The site on this target asks a binder to solve two problems at once. Part of it is apolar, made of short strand side chains and a loop that offers a leucine, a proline and a tyrosine. Right beside that lie aspartates, asparagines and a glutamine, along with loop backbone whose polar groups want hydrogen-bonding partners. A purely greasy surface leaves the polar groups unsatisfied, and a purely polar one wastes the apolar patch.

The target is a predicted plasmodesmata callose-binding protein from Mesangiospermae, and the chain used here may be only one domain of it. The binder is a 69-residue, three-helix minibinder. Everything below, structures and binding effects alike, comes from computation on modelled interfaces; nothing has been measured.

Target sequence: MHKGLAFCLLLSLSICNLIPPSMARNGVVTMELWCVAKNNAEDAQLQSALDWACGAGGADCSPIQQGGPCYDSTDIQNTASYVFNDYFLKHGMTDESCNFDNTAALTSLNPSYNKCKFPSR

Starting binder sequence: QEEYTPEDFGIMFRQLDKALAAQKGSHKRARRRIKRQVKRVKRAYERREGSRKQLMRELKRLLKELRAL

Predicted starting complex, target first:
Amino acid sequence: MHKGLAFCLLLSLSICNLIPPSMARNGVVTMELWCVAKNNAEDAQLQSALDWACGAGGADCSPIQQGGPCYDSTDIQNTASYVFNDYFLKHGMTDESCNFDNTAALTSLNPSYNKCKFPSR
Amino acid sequence: QEEYTPEDFGIMFRQLDKALAAQKGSHKRARRRIKRQVKRVKRAYERREGSRKQLMRELKRLLKELRAL
Repeated sequence: MHKGLAFCLLLSLSICNLIPPSMARNGVVTMELWCVAKNNAEDAQLQSALDWACGAGGADCSPIQQGGPCYDSTDIQNTASYVFNDYFLKHGMTDESCNFDNTAALTSLNPSYNKCKFPSR
Repeated sequence: QEEYTPEDFGIMFRQLDKALAAQKGSHKRARRRIKRQVKRVKRAYERREGSRKQLMRELKRLLKELRAL
């Protein structure tokens, strides 16, 4: 399967070389990138990073609060991911802006769930 | 790309868990079958059995099936 490659199938490969990676970051470049919580991050670390991002980090956390479309009192991975991604998009989408004390990682798989839609770019 | 990361699998497993919870109380037989198949794919993933691309395709199919209930 080749979502990126199917996109590239305009041809085969030569035209794909024209796709500028919206800035192809190293080896993992797609037109759509999200910053999400690492699968194995501990809940306490995620909560701590989430609190920082919502406060000093300046992310918009209203969607993950009660009443918001991303509220989920049972899954810190999803709620932290939403906030991490908001921060990431606001800070240049750099590797550094997707770190959160090593609790975050990049993904090209759309992490949206239920009514919670994660923006990209 | 055919290289899916562990984070991609975590996302998909969480989406499946949420979709299963949303169906709680209805379609019990179908939910149970899908839940069992998700566990099977998760074990195959943990044991590195099969390609990641094939496993992800299975998970996407299960999610689509579950959302269609």

In the starting model, helix 1 of the binder does most of the work. I11 lies against target residues V36, T107, L109 and P111, while M12 and, from helix 3, M56 rest on L109. D8 hydrogen-bonds to T107 and also touches L109, and E7 sits against K38 and A105. Further along, R14 hydrogen-bonds to Q77, Q15 hydrogen-bonds to the backbone of S112, and K18 forms a salt bridge with D72 and contacts Y113. Each mutant below is compared with the running best, which at first is this starting design. A replacement is carried forward only if it is predicted to improve on it.

## Trial 1: I11->V

I11 is the apolar centre of helix 1, in contact with V36, T107, L109 and P111 of the target. The replacement keeps a branched aliphatic side chain but makes it shorter.

The I11->V variant's predicted affinity probably sinks below the running best, so I11 stays. The model doesn't place the mutant reliably, so no new contacts can be read from it. Valine offers less apolar surface, which may contribute, but so small a change hardly explains the whole result.

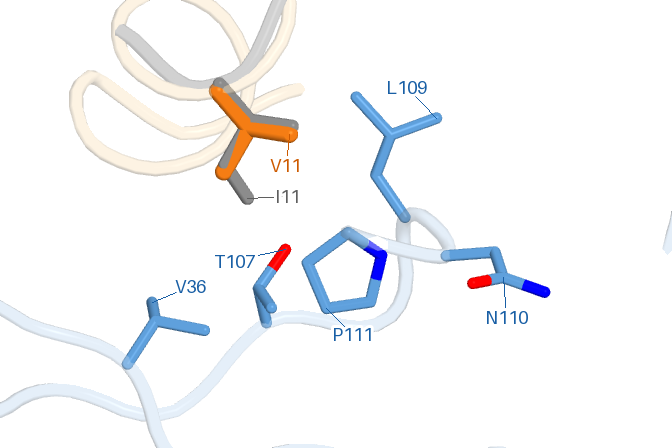
Close-up of I11->V laid onto the earlier design's pose, with the old side chain in gray, the new one in orange, and target residues V36, T107, L109, N110 and P111 in blue. Only one of the repeated predictions is pictured each time, with dashes for its possible hydrogen bonds; the description keeps to bonds found in a majority of the models.

## Trial 2: Q15->N

Q15, on helix 1, uses its side chain to hydrogen-bond to the backbone of target residue S112. Asparagine carries the same amide group on a shorter side chain.

If I had to sum up Q15->N in a word, going by the prediction, it'd be worse. The running best is unchanged. The mutant's interface is not modelled with any certainty, so the fate of the S112 hydrogen bond is unknown. The likely problem is reach, since the chemistry of the amide is preserved.

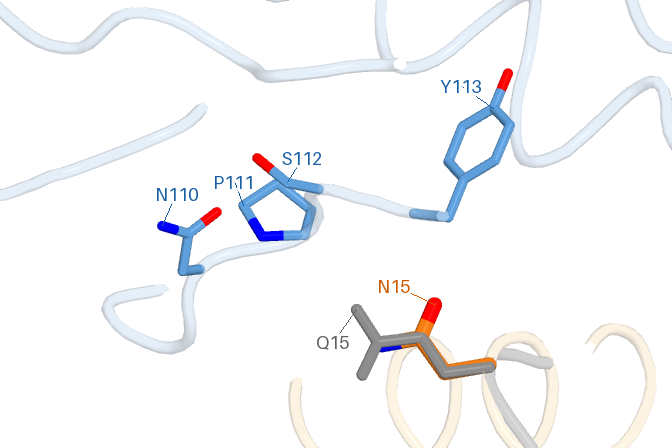
Close-up of Q15->N laid onto the earlier design's pose, with target residues N110, P111, S112 and Y113.

## Trial 3: I11->Y

Position 11 comes up again, with I11 still covering V36, T107, L109 and P111. This time the replacement is much larger, an aromatic ring with a hydroxyl group.

Introduced into the running best, I11->Y is predicted to produce a loss in binding to the target, and I11 is kept. No dependable set of contacts emerges for Y11. A plausible reason is bulk: a tyrosine may not fit where an isoleucine lies against both strand and loop residues.

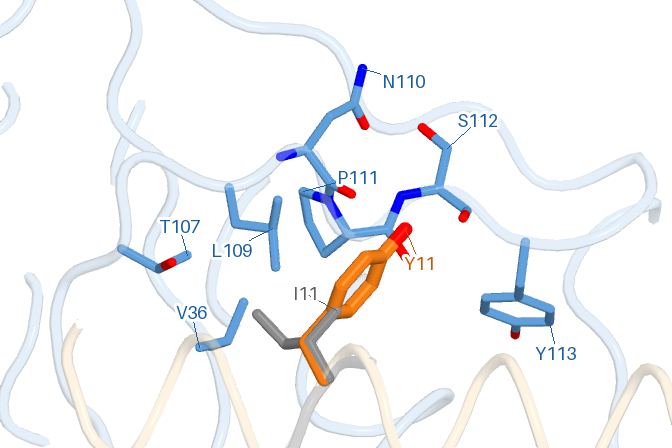
Close-up of I11->Y laid onto the earlier design's pose, with target residues V36, T107, L109, N110, P111, S112 and Y113.

## Trial 4: Q15->A

Q15 still hydrogen-bonds to the S112 backbone in the running best. Alanine cuts the side chain back to a methyl group.

The Q15->A variant's predicted affinity probably sinks below the running best, and Q15 remains. The model is too uncertain to show what A15 touches. The simplest inference is that alanine has no polar group with which to replace the lost hydrogen bond.

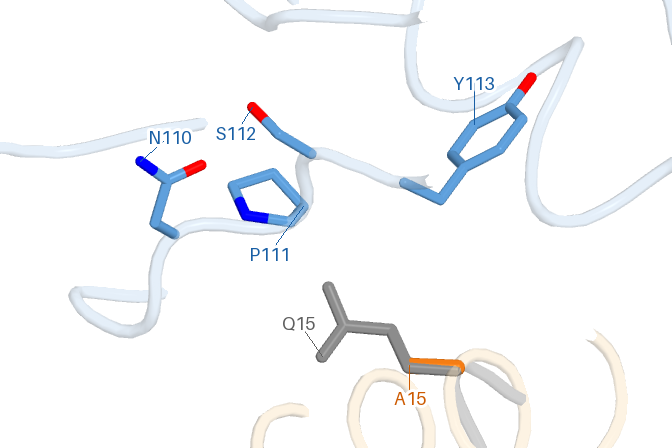
Close-up of Q15->A laid onto the earlier design's pose, with target residues N110, P111, S112 and Y113.

## Trial 5: G10->N

G10 sits on helix 1 and only grazes target residue N39. The replacement puts a polar side chain where there was none, next to a loop that is itself rich in asparagine.

If I had to sum up G10->N in a word, on the computed evidence, it'd be worse. The design keeps G10. The pose of the mutant is unreliable, so no contact for N10 can be claimed. Glycine takes up almost no space, and the added side chain may simply crowd the approach to N39.

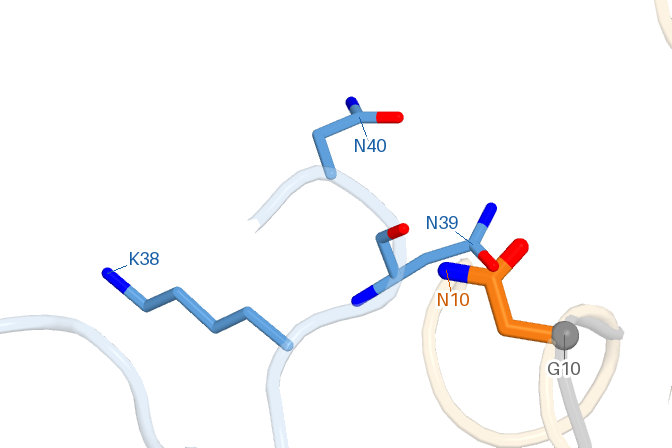
Close-up of G10->N laid onto the earlier design's pose, with target residues K38, N39 and N40.

## Trial 6: K60->L

K60 is on helix 3, at the margin of the interface, where it makes only slight contact with L109 of the target. Leucine exchanges its charge for an apolar side chain.

Introduced into the running best, K60->L is predicted to produce no net change in binding to the target, and it is not carried forward. L60 makes no lasting contact with the target. That fits a marginal position: an apolar side chain gains little if it doesn't settle against L109.

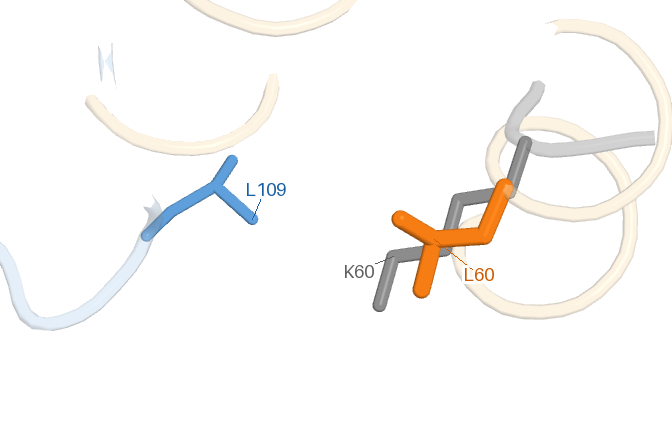
Close-up of K60->L, with target residue L109.

## Trial 7: R14->L

R14, on helix 1, hydrogen-bonds to target residue Q77 and lies against it. Leucine is apolar and shorter.

The R14->L variant's predicted affinity probably sinks below the running best, so R14 stays. The modelled complex is not trustworthy enough to describe L14's surroundings. Leucine's side chain cannot hydrogen-bond to Q77, and that loss in a polar part of the site is the likely reason.

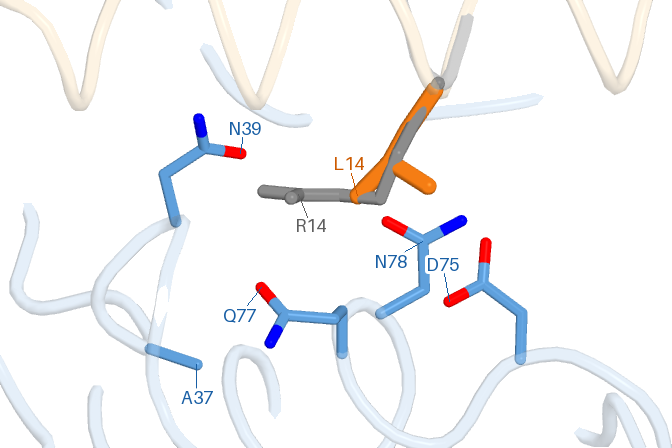
Close-up of R14->L laid onto the earlier design's pose, with target residues A37, N39, D75, Q77 and N78.

## Trial 8: Q15->S

At position 15, the running best still has its glutamine hydrogen-bonded to the backbone of S112. Serine is polar too, but very short.

If I had to sum up Q15->S in a word, as a prediction, it'd be worse. Q15 is retained. Where S15 ends up relative to the loop can't be said with confidence. Serine can form hydrogen bonds, so the likely shortfall is again length.

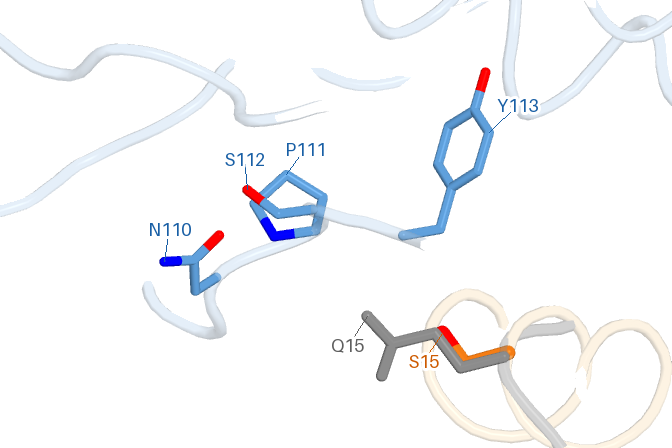
Close-up of Q15->S laid onto the earlier design's pose, with target residues N110, P111, S112 and Y113.

## Trial 9: Q15->T

The same glutamine, with the same hydrogen bond to the S112 backbone, is now exchanged for threonine, which adds a methyl group to serine's hydroxyl.

Introduced into the running best, Q15->T is predicted to produce a loss in binding to the target, and the glutamine is kept. The model leaves T15's contacts unresolved. The extra methyl group does nothing to extend the polar group's reach, which probably leaves threonine with serine's limitation.

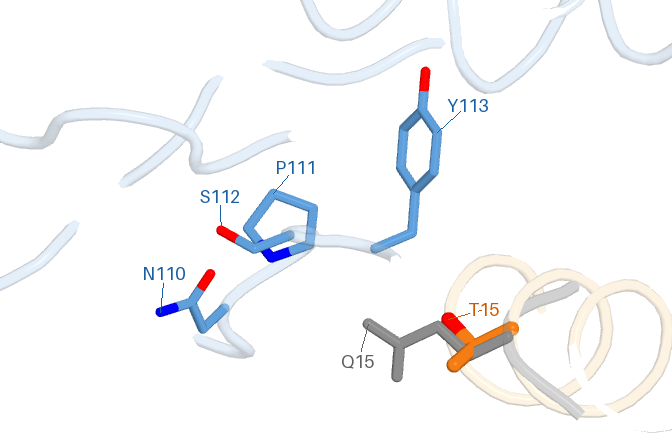
Close-up of Q15->T laid onto the earlier design's pose, with target residues N110, P111, S112 and Y113.

## Trial 10: M12->L

M12, on helix 1, lies against target residue L109, the leucine that I11, D8 and M56 also touch. The replacement keeps the side chain apolar but makes it branched and more compact.

The M12->L variant's predicted affinity probably rises above the running best, so L12 is carried forward. L12 itself contacts L109 only lightly. Binder residue Y4 now lies against L109, while I11 no longer does. The cover over this leucine seems to be redistributed, but the contacts alone don't show why that should help.

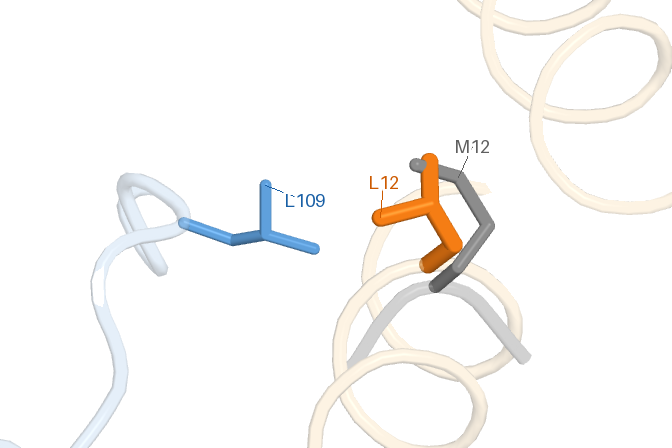
Close-up of M12->L, with target residue L109.

## Trial 11: Q15->N

Asparagine returns at position 15, now alongside L12. In this running best, Q15 hydrogen-bonds to the backbone of both N110 and S112.

If I had to sum up Q15->N in a word, by prediction, it'd be worse, and by a large margin. Q15 stays. No contacts can be assigned to N15 with confidence. As before, the shorter amide probably can't do the glutamine's job, and here there is more hydrogen bonding to lose.

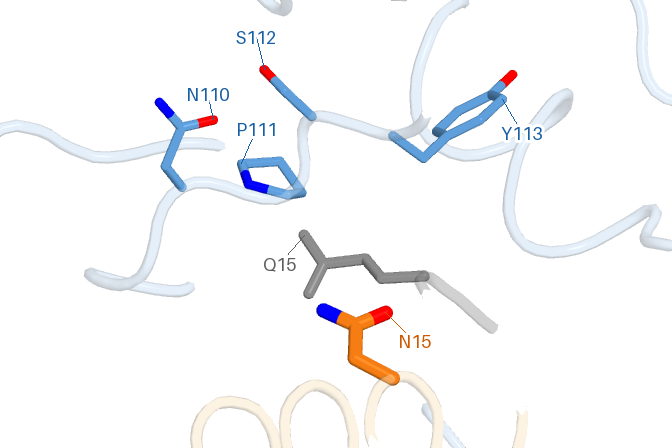
Close-up of Q15->N, with target residues N110, P111, S112 and Y113.

## Trial 12: K60->Q

K60 on helix 3 still makes only passing contact with target residue L109. Glutamine is polar like lysine, but uncharged and shorter.

Introduced into the running best, K60->Q is predicted to produce a gain in binding to the target, so Q60 joins L12 in the design. Q60 brushes L109 much as K60 does, so the contacts don't explain the gain. Removing a charge beside a leucine might help, yet K60->L also removes it, in the earlier M12 background, without any predicted change.

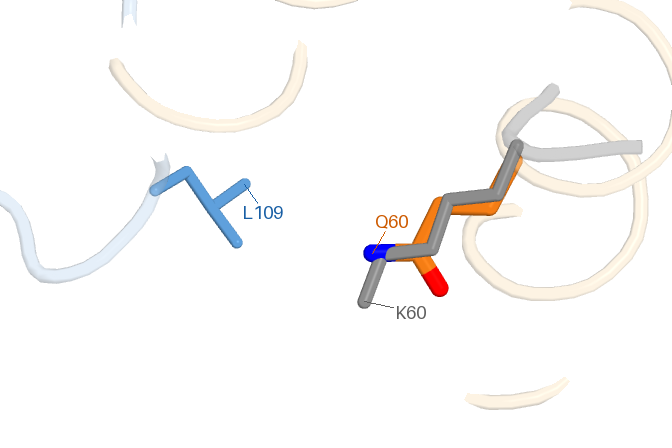
Close-up of K60->Q, with target residue L109.

## Trial 13: I11->V

Valine is tried again at position 11, now with L12 and Q60 in place. Here I11 touches V36, T107 and P111 of the target.

The I11->V variant's predicted affinity probably rises above the running best, so V11 is carried forward. V11 keeps T107 and P111 but gives up V36, and R14 gains a hydrogen bond to Q77. The same replacement fares worse in the starting design, so its effect appears to depend on its surroundings. A smaller side chain may suit the altered interface better.

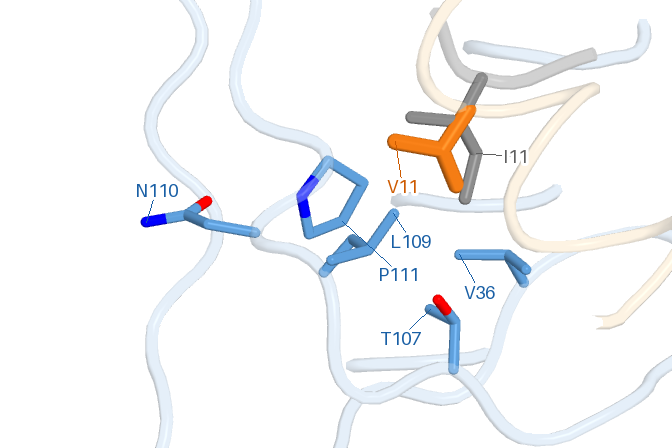
Close-up of I11->V, with target residues V36, T107, L109, N110 and P111.

## Trial 14: Q1->M

Q1 lies in the loop at the start of the binder and hydrogen-bonds to target residue S108. Methionine has a side chain of similar length but is largely apolar.

If I had to sum up Q1->M in a word, and this is only a prediction, it'd be worse, again by a large margin. Q1 remains. The mutant's model gives no firm contacts for M1. Methionine is a poor substitute for an amide in hydrogen bonding, so losing the link to S108 is the probable cost.

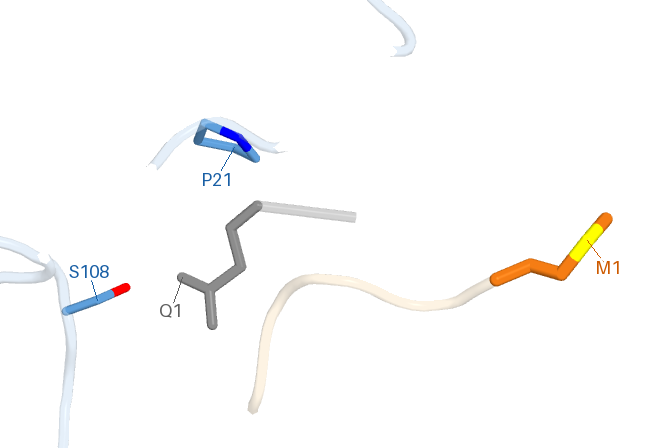
Close-up of Q1->M laid onto the earlier design's pose, with target residues P21 and S108.

## Trial 15: L12->V

L12, carried forward earlier, makes light contact with target residue L109. Valine trims this aliphatic side chain further.

Introduced into the running best, L12->V is predicted to produce a gain in binding to the target, and V12 replaces L12. V12 still only skims L109. Elsewhere, Y4 loosens its hold on L109 and E7 no longer lies against K38. Contacts are given up while the prediction improves, so they offer no explanation. At most, they suggest that position 12 doesn't need a large side chain.

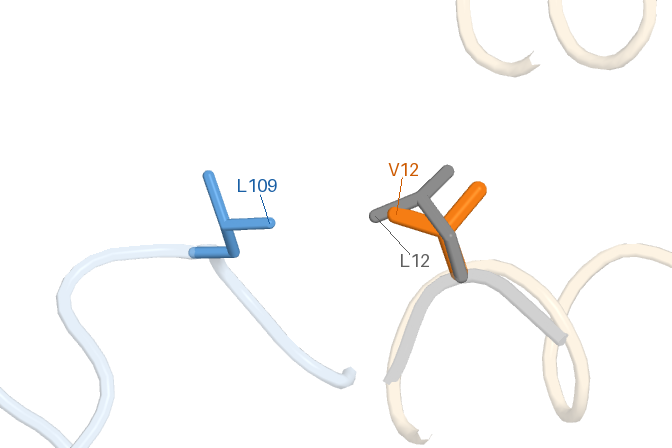
Close-up of L12->V, with target residue L109.

## Trial 16: Y4->Q

Y4 sits in the binder's leading loop and, in the current running best, touches target residue L109 only lightly. Glutamine replaces the aromatic ring with a polar amide.

The Y4->Q variant's predicted affinity probably sinks far below the running best, so Y4 is kept. Q4 can't be placed against the target with any assurance. Losing an aromatic ring beside a leucine is a reasonable suspect, although so slight a contact doesn't obviously account for so large a drop.

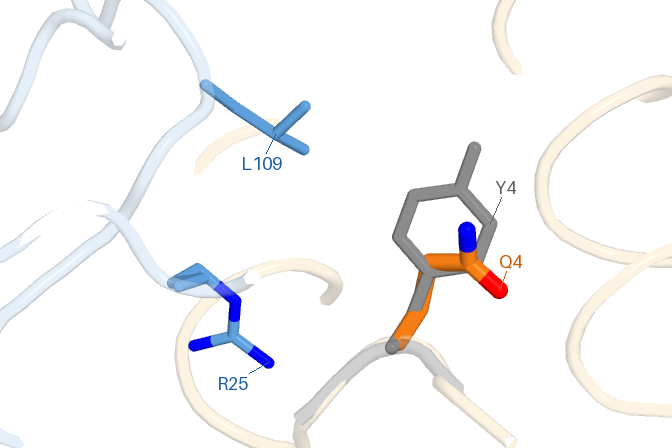
Close-up of Y4->Q laid onto the earlier design's pose, with target residues R25 and L109.

## Trial 17: A19->E

A19, on helix 1, makes slight contact with target residue N114. The replacement turns a methyl group into a long, negatively charged side chain.

If I had to sum up A19->E in a word, it'd be worse, with a large predicted loss. A19 stays. The model does not settle on a clear arrangement for E19. The added bulk, the added charge or both may disturb the close approach to N114, and this mutant can't separate them.

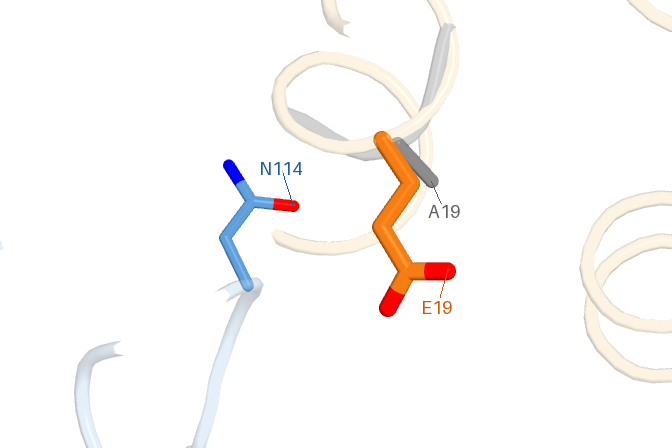
Close-up of A19->E laid onto the earlier design's pose, with target residue N114.

## Trial 18: Q15->N

Asparagine is tested at position 15 once more, now with V11, V12 and Q60 present. Q15 hydrogen-bonds to the backbone of N110 and S112 and also lies against P111.

Introduced into the running best, Q15->N is predicted to produce a large loss in binding to the target, and Q15 holds its place. N15's contacts remain undefined. The result agrees with the earlier asparagine mutants: an amide on a shorter side chain probably falls short of this loop.

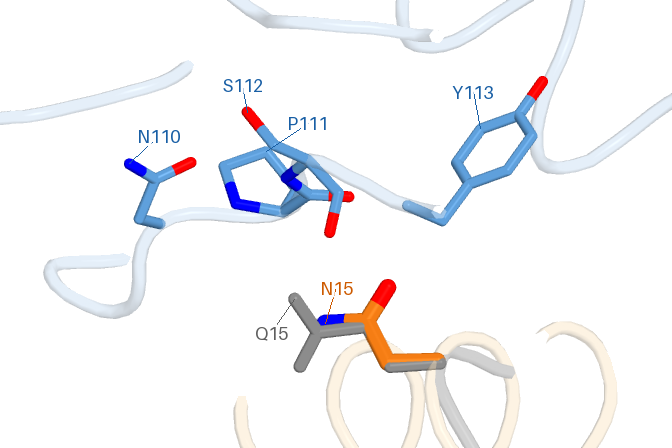
Close-up of Q15->N laid onto the earlier design's pose, with target residues N110, P111, S112 and Y113.

## Trial 19: Q15->D

Q15 has the same partners here, the N110 and S112 backbone and the side of P111. Aspartate is as short as asparagine and brings a negative charge.

The Q15->D variant's predicted affinity probably sinks far below the running best, and Q15 is kept. The modelled interface is too uncertain to give D15 any definite partner. Aspartate loses both the length and the neutral amide of glutamine, and either loss could hurt.

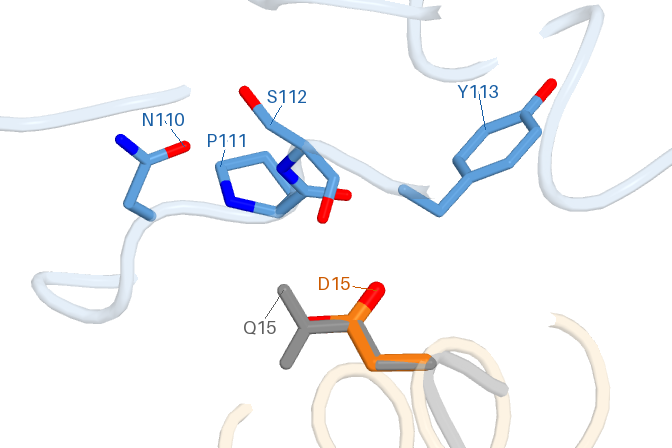
Close-up of Q15->D laid onto the earlier design's pose, with target residues N110, P111, S112 and Y113.

## The final design and what this target wants

The best design of the run is the one that emerges from L12->V. It differs from the start by V11, V12 and Q60, and is predicted to bind far better.

Final binder sequence: QEEYTPEDFGVVFRQLDKALAAQKGSHKRARRRIKRQVKRVKRAYERREGSRKQLMRELQRLLKELRAL

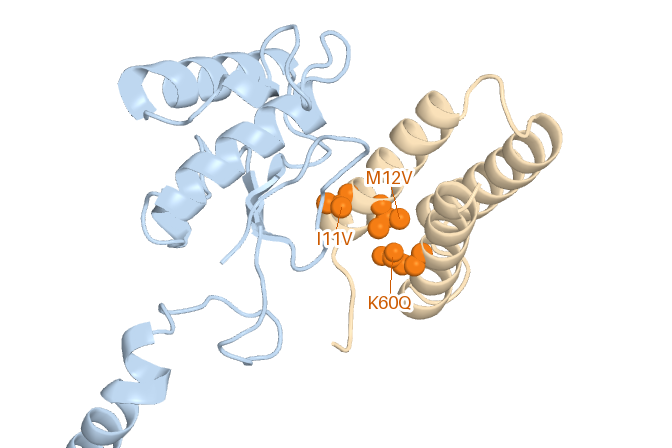
The whole final complex, with the target in pale blue, the binder in pale orange, and the side chains that differ from the start shown as orange spheres.

In its modelled interface, helix 1 still carries most of the load. The clearest lesson is at position 15, where the predictions favor glutamine over asparagine, aspartate, serine, threonine and alanine. The target's N110 to S112 loop seems to want a neutral polar side chain long enough to reach its backbone, and shorter ones should be avoided.

Nearby, the polar and acidic part of the target is met by long basic side chains. R14 hydrogen-bonds to N39 and Q77, and leucine is disfavored there in the starting design. K18 forms salt bridges with D72 and D75. D8 hydrogen-bonds to T107. Neither K18 nor D8 is varied, so their value is inferred from contacts alone.

Against T107 and P111, position 11 wants a modest aliphatic side chain. Tyrosine is disfavored in the starting design, and valine is favored only once L12 and Q60 are present. At position 12, the predictions favor leucine over methionine and then valine over leucine, though the second step comes after other changes. M56 still covers L109, so position 12 need not fill that space alone.

At the edges, the predictions favor keeping Q1, which can hydrogen-bond to S108, and the aromatic Y4 near L109. They also favor leaving G10 and A19 small where helix 1 passes close to N39 and N114. At position 60, glutamine is favored over lysine for reasons the contacts don't reveal, while leucine brings no predicted benefit. Overall, the predictions favor compact apolar side chains at the centre, long polar or basic ones around it, and no added bulk where the helix runs close to the target.